Side-chain replacements in a nanobody against an archaeal PIN domain

The target was a PIN domain-containing protein from Archaea.

Target sequence: MKVNKVILDTNALLIPGKKGGRDIFSDLEHFLGSYDALIPSFVADEVRKLSETGRGQTKTAAKLALNQIIPKARLVEVDKGQRTVDSAILAFAQKSGAYVYTNDRGLRDRAKKRNILTIYISQKKYPKKSRHPKA

Starting nanobody: QVQLVESGGGLVQPGGSLRLSCVASGFTVSEAAMNWFRQAPGKEREFVAGVYAGSSKTYYADSVKGRFTVSRDDAKNTVYLQMNSLKPEDTGVYYCKRGGTYRGGELWGQGTQVTVSS

Structure prediction before any mutation:
């Protein structure tokens, strides 16, 4: 049985803890059915840093993510190397065959060029799946 | 079938130590993220400590950092939680959980009771 893999980026992990936040796991289940949520170590490290040095709602959301969100997902050690976080996410997605859950339009555009499917929340607050790039 | 079985709980005085074991069946522990949670009476389950899939990298809740150590013995397909300097607030049922949502839902053990009381 095929299970869709989904990489969560830092901003996705902060969604539940922000005012008006959504239950990202319920969104993923609704959209994908069975799924395996993956969190690269460099994303978890970024969330941890925000929980320690962040401010206001971001700090609170990061602490919630560390305590409630991240431990429910599959944490995978991934060496980012010299890449930016976004480039490392795309490299990991390509290697693992995973979707990327992100609202960052720039990251979605770069994913499309690499035939990586994304999941994002539209301004109408429903998750959408990107179309597979032609060819 | 996939299964997690915790053991090693018990009654201990404040300042004492316990080591919990979580034996996995039906999958390879080294390939999975493995986490410990605990639940005090009348409260929600909370994260305690975990180890990343495919590595020995670990992470901890702030409340246990420096006192608890999570580890994995791949040869025995077992995850351990070494709990030192135990406090009454560490009392609860401790659960082992495989990270991620897999076919058939979440995989939790049945739990082991830890009671820290003078």
């Amino acid at each position: 049985m095929k299970v869709n893999k989904v990489i969560l980026d830092t901003n996705a992990l902060l969604i539940p803890g922000k005012k008006g936040g959504r239950d990202i796991f319920s969104d993923l289940e609704h959209f994908l059915g069975s799924y395996d949520a993956l969190i690269p170590s460099f994303v978890a490290d970024e969330v941890r840093k925000l929980s320690e040095t962040g401010r206001g709602q971001t700090k609170t959301a990061a602490k919630l993510a560390l305590n409630q969100i991240i431990p429910k997902a599959r944490l995978v050690e991934v060496d980012k190397g010299q890449r930016t976080v976004d480039s490392a996410i795309l490299a990991f997605a390509q290697k693992s065959g995973a979707y990327v859950y992100t609202n960052d339009r720039g990251l979605r555009d770069r994913a499309k060029k690499r035939n990586i499917l994304t999941i994002y929340i539209s301004q109408k607050k429903y998750p959408k799946k990107s179309r597979h790039p032609k060819a | 079938q996939v299964q997690l079985v915790e053991s090693g709980g018990g009654l201990v005085q404040p300042g004492g130590s316990l080591r919990l074991s979580c034996v996995a069946s039906g999958f390879t522990v080294s390939e999975a993220a493995m986490n410990w949670f605990r639940q005090a009476p009348g409260k929600e389950r909370e994260f305690v400590a975990g180890v990343y899939a495919g590595s020995s990298k670990t992470y901890y809740a702030d409340s246990v950092k420096g006192r608890f150590t999570v580890s994995r013995d791949d040869a025995k397909n077992t995850v351990y939680l070494q709990m030192n300097s135990l406090k009454p607030e560490d009392t609860g049922v401790y659960y082992c959980k495989r990270g991620g949502t897999y076919r058939g839902g979440e995989l939790w053990g049945q739990g082991t009771q830890v009671t820290v009381s003078s």

Residues are numbered sequentially along each chain, without an antibody numbering scheme. All structures and binding outcomes came from computer prediction, and none was measured experimentally.

The starting nanobody lay along the target strand running from Arg74 to Val76. Its CDR2 met target Leu75 and Glu77 and reached the helix bearing Asp45, while CDR1 touched Arg74. Framework Phe37 and Phe47 rested against target Pro71, and CDR3 contacted target Lys72, Ala73 and Tyr35. Each variant was compared with its parent, the best design up to that point.

Variant 1. The replacement p.Gly100Leu changed a CDR3 glycine whose backbone hydrogen-bonded to the backbone of target Lys72 and Ala73. Predicted affinity was far lower, and no reliable pose emerged. Such a close approach of two backbones may leave no room for leucine.

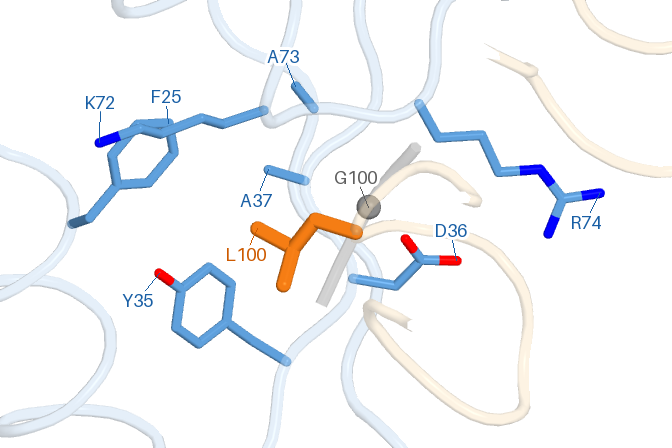
The p.Gly100Leu variant laid onto its parent's pose near target Lys72, Ala73 and Arg74, with the old side chain gray, the new one orange and target residues blue. Throughout, dashed lines are the polar contacts of just the one model drawn; the text follows the consensus of the predictions, so the two can differ.

Variant 2. This combined p.Tyr52Arg with p.Arg103Asp. Tyr52 in CDR2 had rested against target Ser41, Leu75, Val76 and Glu77, whereas Arg103 in CDR3 had no lasting contact. The pair underperformed badly in silico and could not be placed with confidence. Arginine may suit that partly nonpolar patch poorly, though neither change was tested alone.

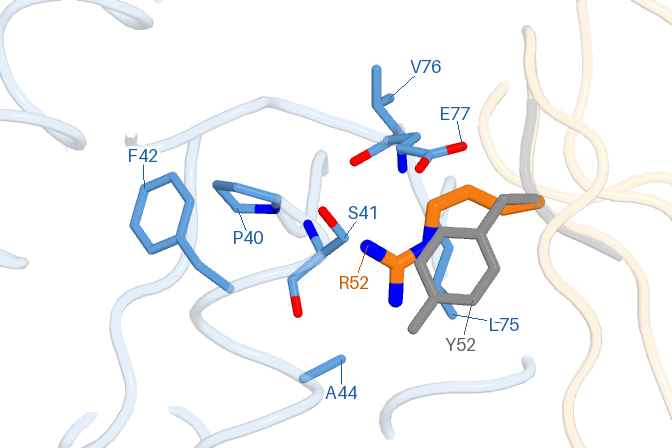
The p.Tyr52Arg replacement laid onto the parent's pose, near target Ser41, Leu75, Val76 and Glu77.

Variant 3. Both p.Ala53Ser and p.Lys57Arg fell in CDR2. Ala53 had shared a backbone hydrogen bond with target Leu75, and Lys57 had formed a salt bridge with target Asp45 while touching Glu77. Together they were predicted to boost binding greatly, and this variant became the parent. Ser53 added a backbone bond to target Glu77 and took over the Val76 contact from Tyr52. Arg57 bridged both Asp45 and Glu77, despite the target's positive Arg48 nearby. Its broad guanidinium group plausibly suits two carboxylates, but either replacement could explain the gain.

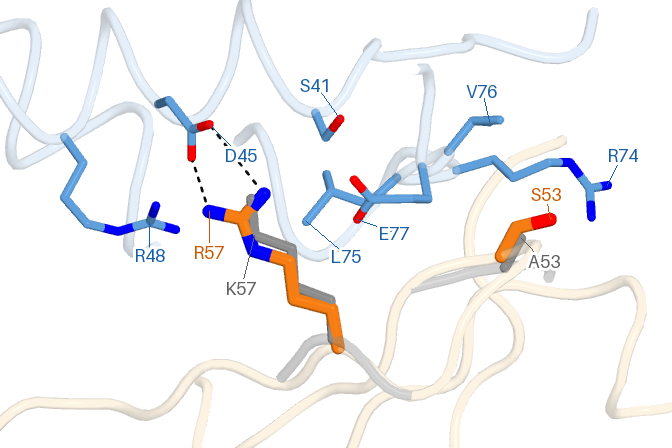
The p.Ala53Ser and p.Lys57Arg replacements with target Asp45, Arg48, Leu75, Val76 and Glu77.

Variant 4. Next came p.Ser53Tyr with p.Lys97Glu. Ser53 had paired with the target strand, and Lys97 in CDR3 had hydrogen-bonded to the backbone of target Lys72. The combination was computed to be strongly unfavorable, with no dependable pose. Glutamate cannot donate that hydrogen bond, and a rigid ring at 53 might also disturb the pairing.

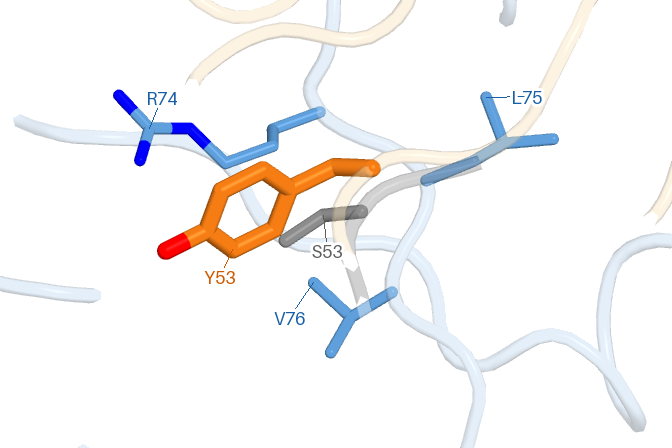
The p.Ser53Tyr replacement beside target Arg74, Leu75 and Val76.

Variant 5. Two lysines entered CDR2 through p.Ser55Lys and p.Tyr59Lys. Ser55 had hydrogen-bonded to target Glu77, and Tyr59 had leaned on target Leu75. By the score the variant was far inferior, and its placement was uncertain. Losing a short polar contact or putting charge beside a leucine could each be responsible.

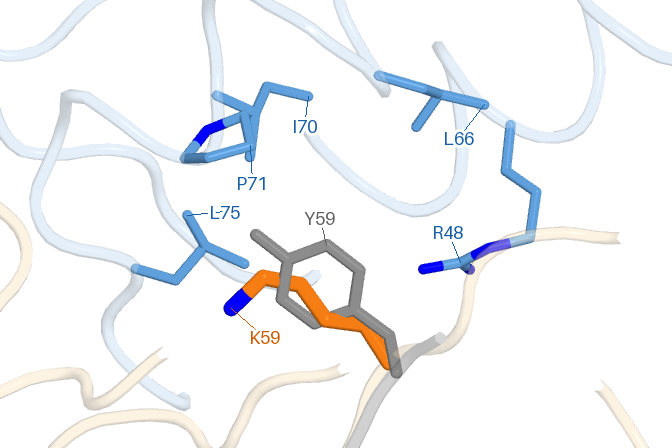
The p.Tyr59Lys replacement near target Arg48, Ile70 and Leu75.

Variant 6. Here p.Gly54Ala accompanied p.Thr101Lys. Gly54 in CDR2 had only grazed target Glu77, while Thr101 in CDR3 had made a backbone hydrogen bond to target Asp36. Predicted affinity fell sharply, and no convincing pose remained. The contacts did not explain why, though either loop might have changed shape.

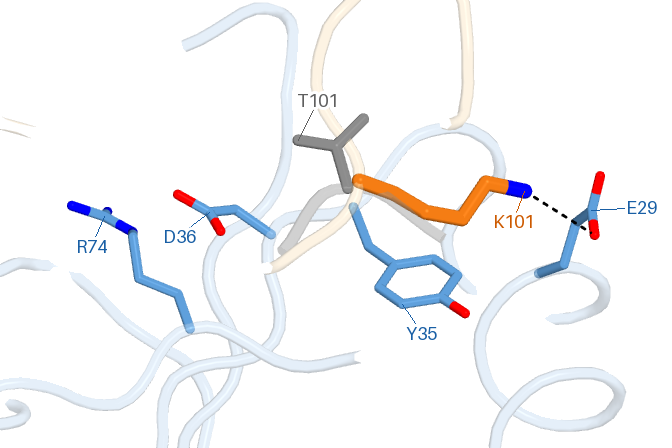
The p.Thr101Lys replacement near target Glu29, Tyr35 and Asp36.

Variant 7. The single replacement p.Ala33Arg altered a CDR1 residue lying against target Arg74. It was predicted to diminish binding severely, leaving the complex without a trustworthy arrangement. A long, positive side chain probably crowded the strand and may have repelled Arg74.

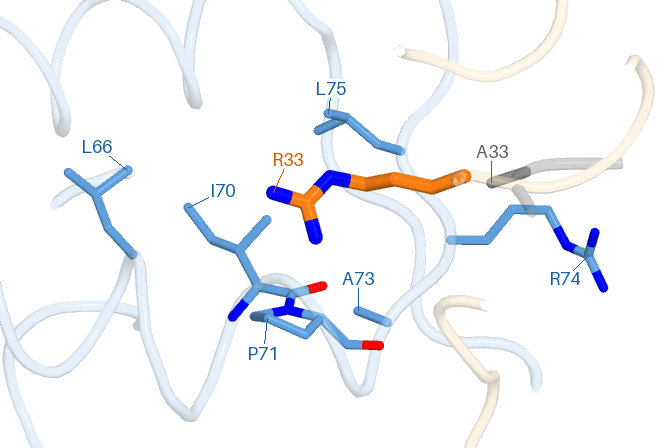
The p.Ala33Arg replacement near target Ala73, Arg74 and Leu75.

Variant 8. In CDR3, p.Gly99Tyr replaced a glycine that lightly brushed target Lys72, Ala73 and Arg74. This variant underperformed its parent by a wide margin in silico and found no secure pose. Sparse contacts need not mean spare room, and the loop may depend on glycine's small size or flexibility.

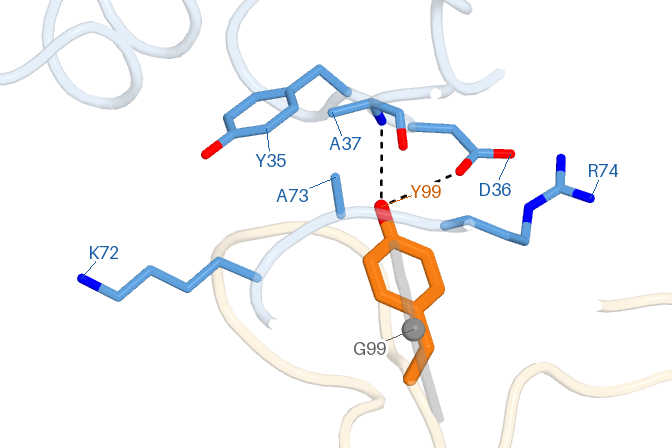
The p.Gly99Tyr replacement near target Lys72, Ala73 and Arg74.

Variant 9. This paired p.Ala32Val with p.Tyr102Phe. Ala32 in CDR1 had lacked a consistent contact, and Tyr102 in CDR3 had rested on target Phe25 and Tyr35. The result was computed to be highly unfavorable. Val32 just reached target Arg74, and Phe102 kept both aromatic partners while adding target Ala37 and Lys72. A salt bridge that the parent made between nanobody Arg103 and target Glu29 disappeared. These shifts did not clearly account for so large a decline.

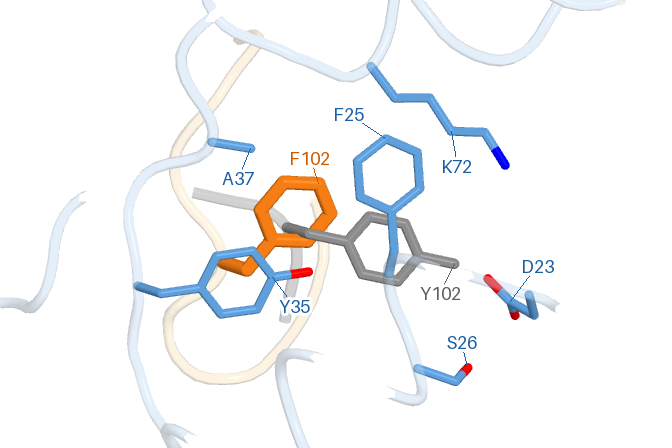
The p.Tyr102Phe replacement with target Phe25, Tyr35, Ala37 and Lys72.

Variant 10. With p.Tyr52Val, the nanobody gave up a ring that touched target Ser41, Leu75 and Glu77. Predicted affinity was essentially unchanged, and the parent was retained. Valine contacted target Leu75, Val76 and Glu77, and nanobody Phe47 gained a contact with target Asn67, while the Arg103 salt bridge again vanished. A branched hydrophobic group apparently covered the strand well enough.

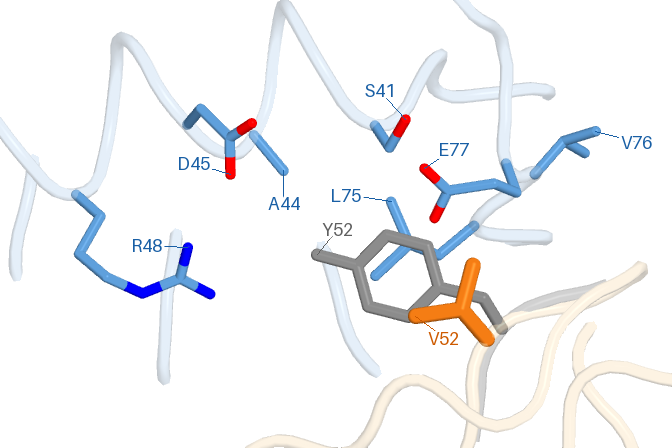
The p.Tyr52Val replacement near target Ser41, Leu75, Val76 and Glu77.

Variant 11. The replacement p.Tyr52Ala removed the same ring from the same target contacts. It was far inferior to the parent by the score. Alanine reached only target Leu75. Read alongside valine, this suggested that position 52 needed some nonpolar bulk, though not necessarily an aromatic ring.

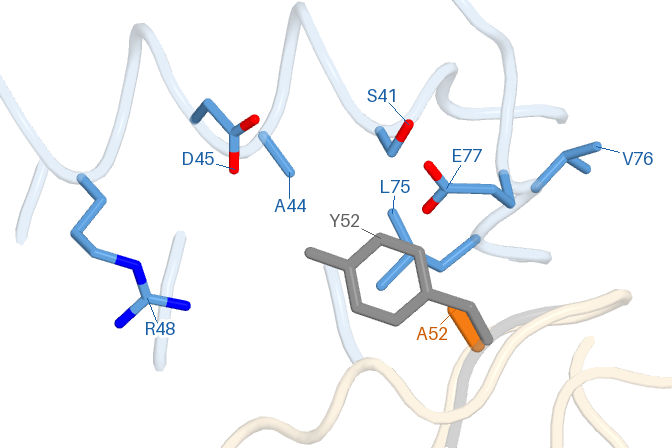
The p.Tyr52Ala replacement near target Ser41, Leu75, Val76 and Glu77.

Variant 12. This joined p.Ser53Gly to p.Arg57Tyr. Ser53 had bonded to the backbone of target Leu75 and Glu77, and Arg57 had bridged target Asp45 and Glu77. The pair was predicted to diminish binding greatly, and no pose was well supported. Tyrosine cannot form those salt bridges, and glycine may have loosened the backbone pairing.

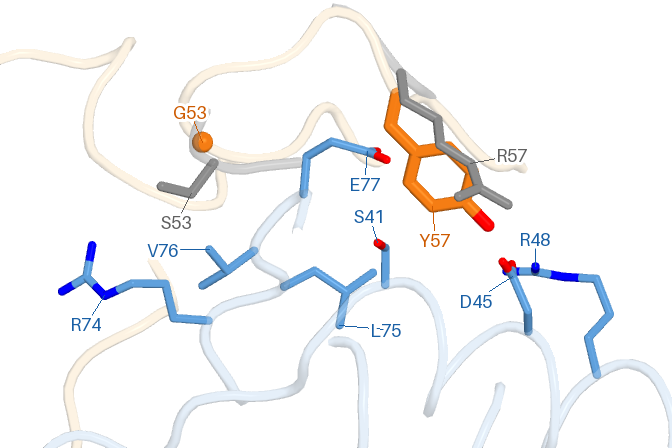
The p.Ser53Gly and p.Arg57Tyr replacements laid onto the parent's pose, near target Asp45, Leu75 and Glu77.

Variant 13. The neighboring replacements p.Ala32Trp and p.Ala33Ser changed CDR1, where Ala32 had no stable partner and Ala33 touched target Arg74. This variant outperformed the parent in silico and succeeded it. Trp32 lay against target Asp36 and Arg74, while Ser33 hydrogen-bonded to the backbone of target Ala73 and Leu75. Nanobody Glu31, Lys97 and Thr101 also gained contacts. An indole can stack against arginine, and a small hydroxyl can reach a nearby backbone, so either or both may have helped.

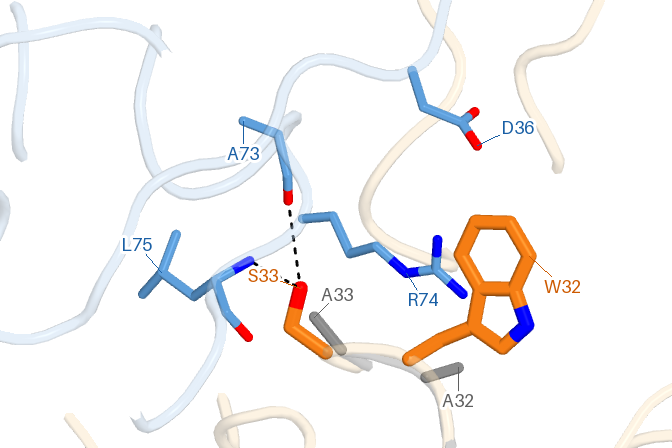
The p.Ala32Trp and p.Ala33Ser replacements with target Asp36, Ala73, Arg74 and Leu75.

Variant 14. On its own, p.Ser53Glu changed the serine that touched target Val76 and paired with Leu75 and Glu77. It was computed to be favorable and was carried forward. Glu53 preserved those contacts and added a salt bridge to target Arg74, the likely source of the gain. Nanobody Trp32 and Thr101 lost contacts with target Asp36, while Thr101 settled against Tyr35.

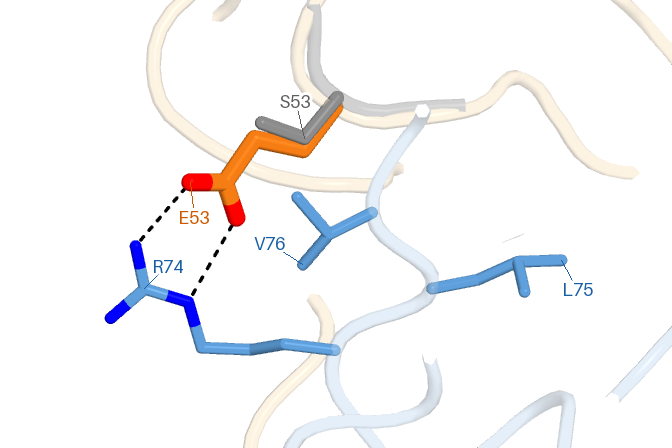
The p.Ser53Glu replacement with target Arg74, Leu75 and Val76.

Variant 15. This combined p.Glu31Ser with p.Arg103Asp. The backbone of Glu31 in CDR1 had hydrogen-bonded to target Arg74, and Arg103 had formed a salt bridge with target Glu29. By the score the two designs were about level, so the parent stayed. Ser31 kept the backbone bond, and Asp103 hydrogen-bonded to target Ser34 instead. Neither original side chain appeared essential, although opposing effects could have cancelled.

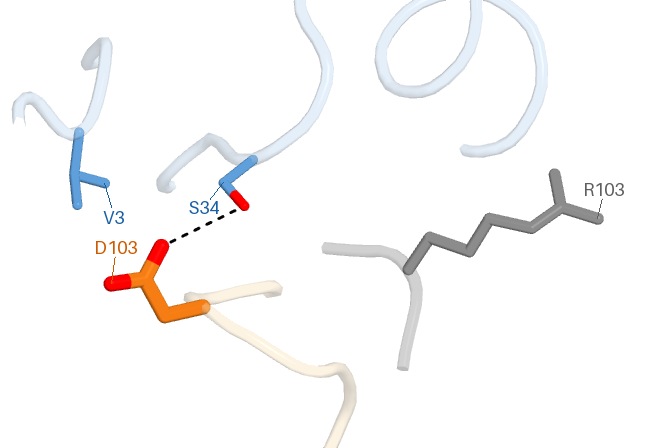
The p.Arg103Asp replacement near target Val3 and Ser34, with the parent laid onto the variant's pose.

The best design overall was variant 14, which differed from the start by p.Ala32Trp, p.Ala33Ser, p.Ala53Glu and p.Lys57Arg. Its interface was modelled with confidence, and its predicted affinity was far higher than the starting nanobody's.

Final nanobody: QVQLVESGGGLVQPGGSLRLSCVASGFTVSEWSMNWFRQAPGKEREFVAGVYEGSSRTYYADSVKGRFTVSRDDAKNTVYLQMNSLKPEDTGVYYCKRGGTYRGGELWGQGTQVTVSS

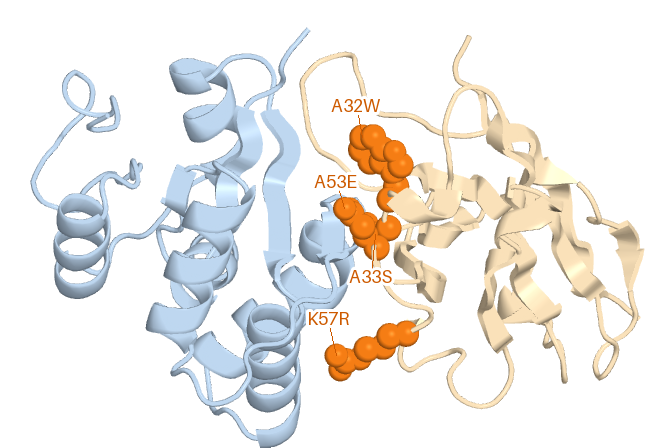
The final complex, with the target pale blue, the nanobody pale orange and side chains that differ from the start as orange spheres.

For this target, the predictions favored backbone pairing along the stretch from Lys72 to Glu77, supported by complementary charges. Nanobody position 53 did best with glutamate facing target Arg74, and the best design placed arginine at 57 between target Asp45 and Glu77. Tryptophan at 32 and serine at 33 were favored as a pair, covering Arg74 and bonding to the adjacent target backbone. Position 52 needed nonpolar bulk, from tyrosine or valine. Nanobody Phe37 and Phe47 covered target Pro71 but were never varied.

The predictions argued against bulky side chains at nanobody 99 and 100, arginine at 33 and alanine at 52. Gly54, Ser55, Tyr59, Lys97, Thr101 and Tyr102 were changed only in unfavorable pairs, so keeping them was the cautious choice, though their individual importance remained unresolved.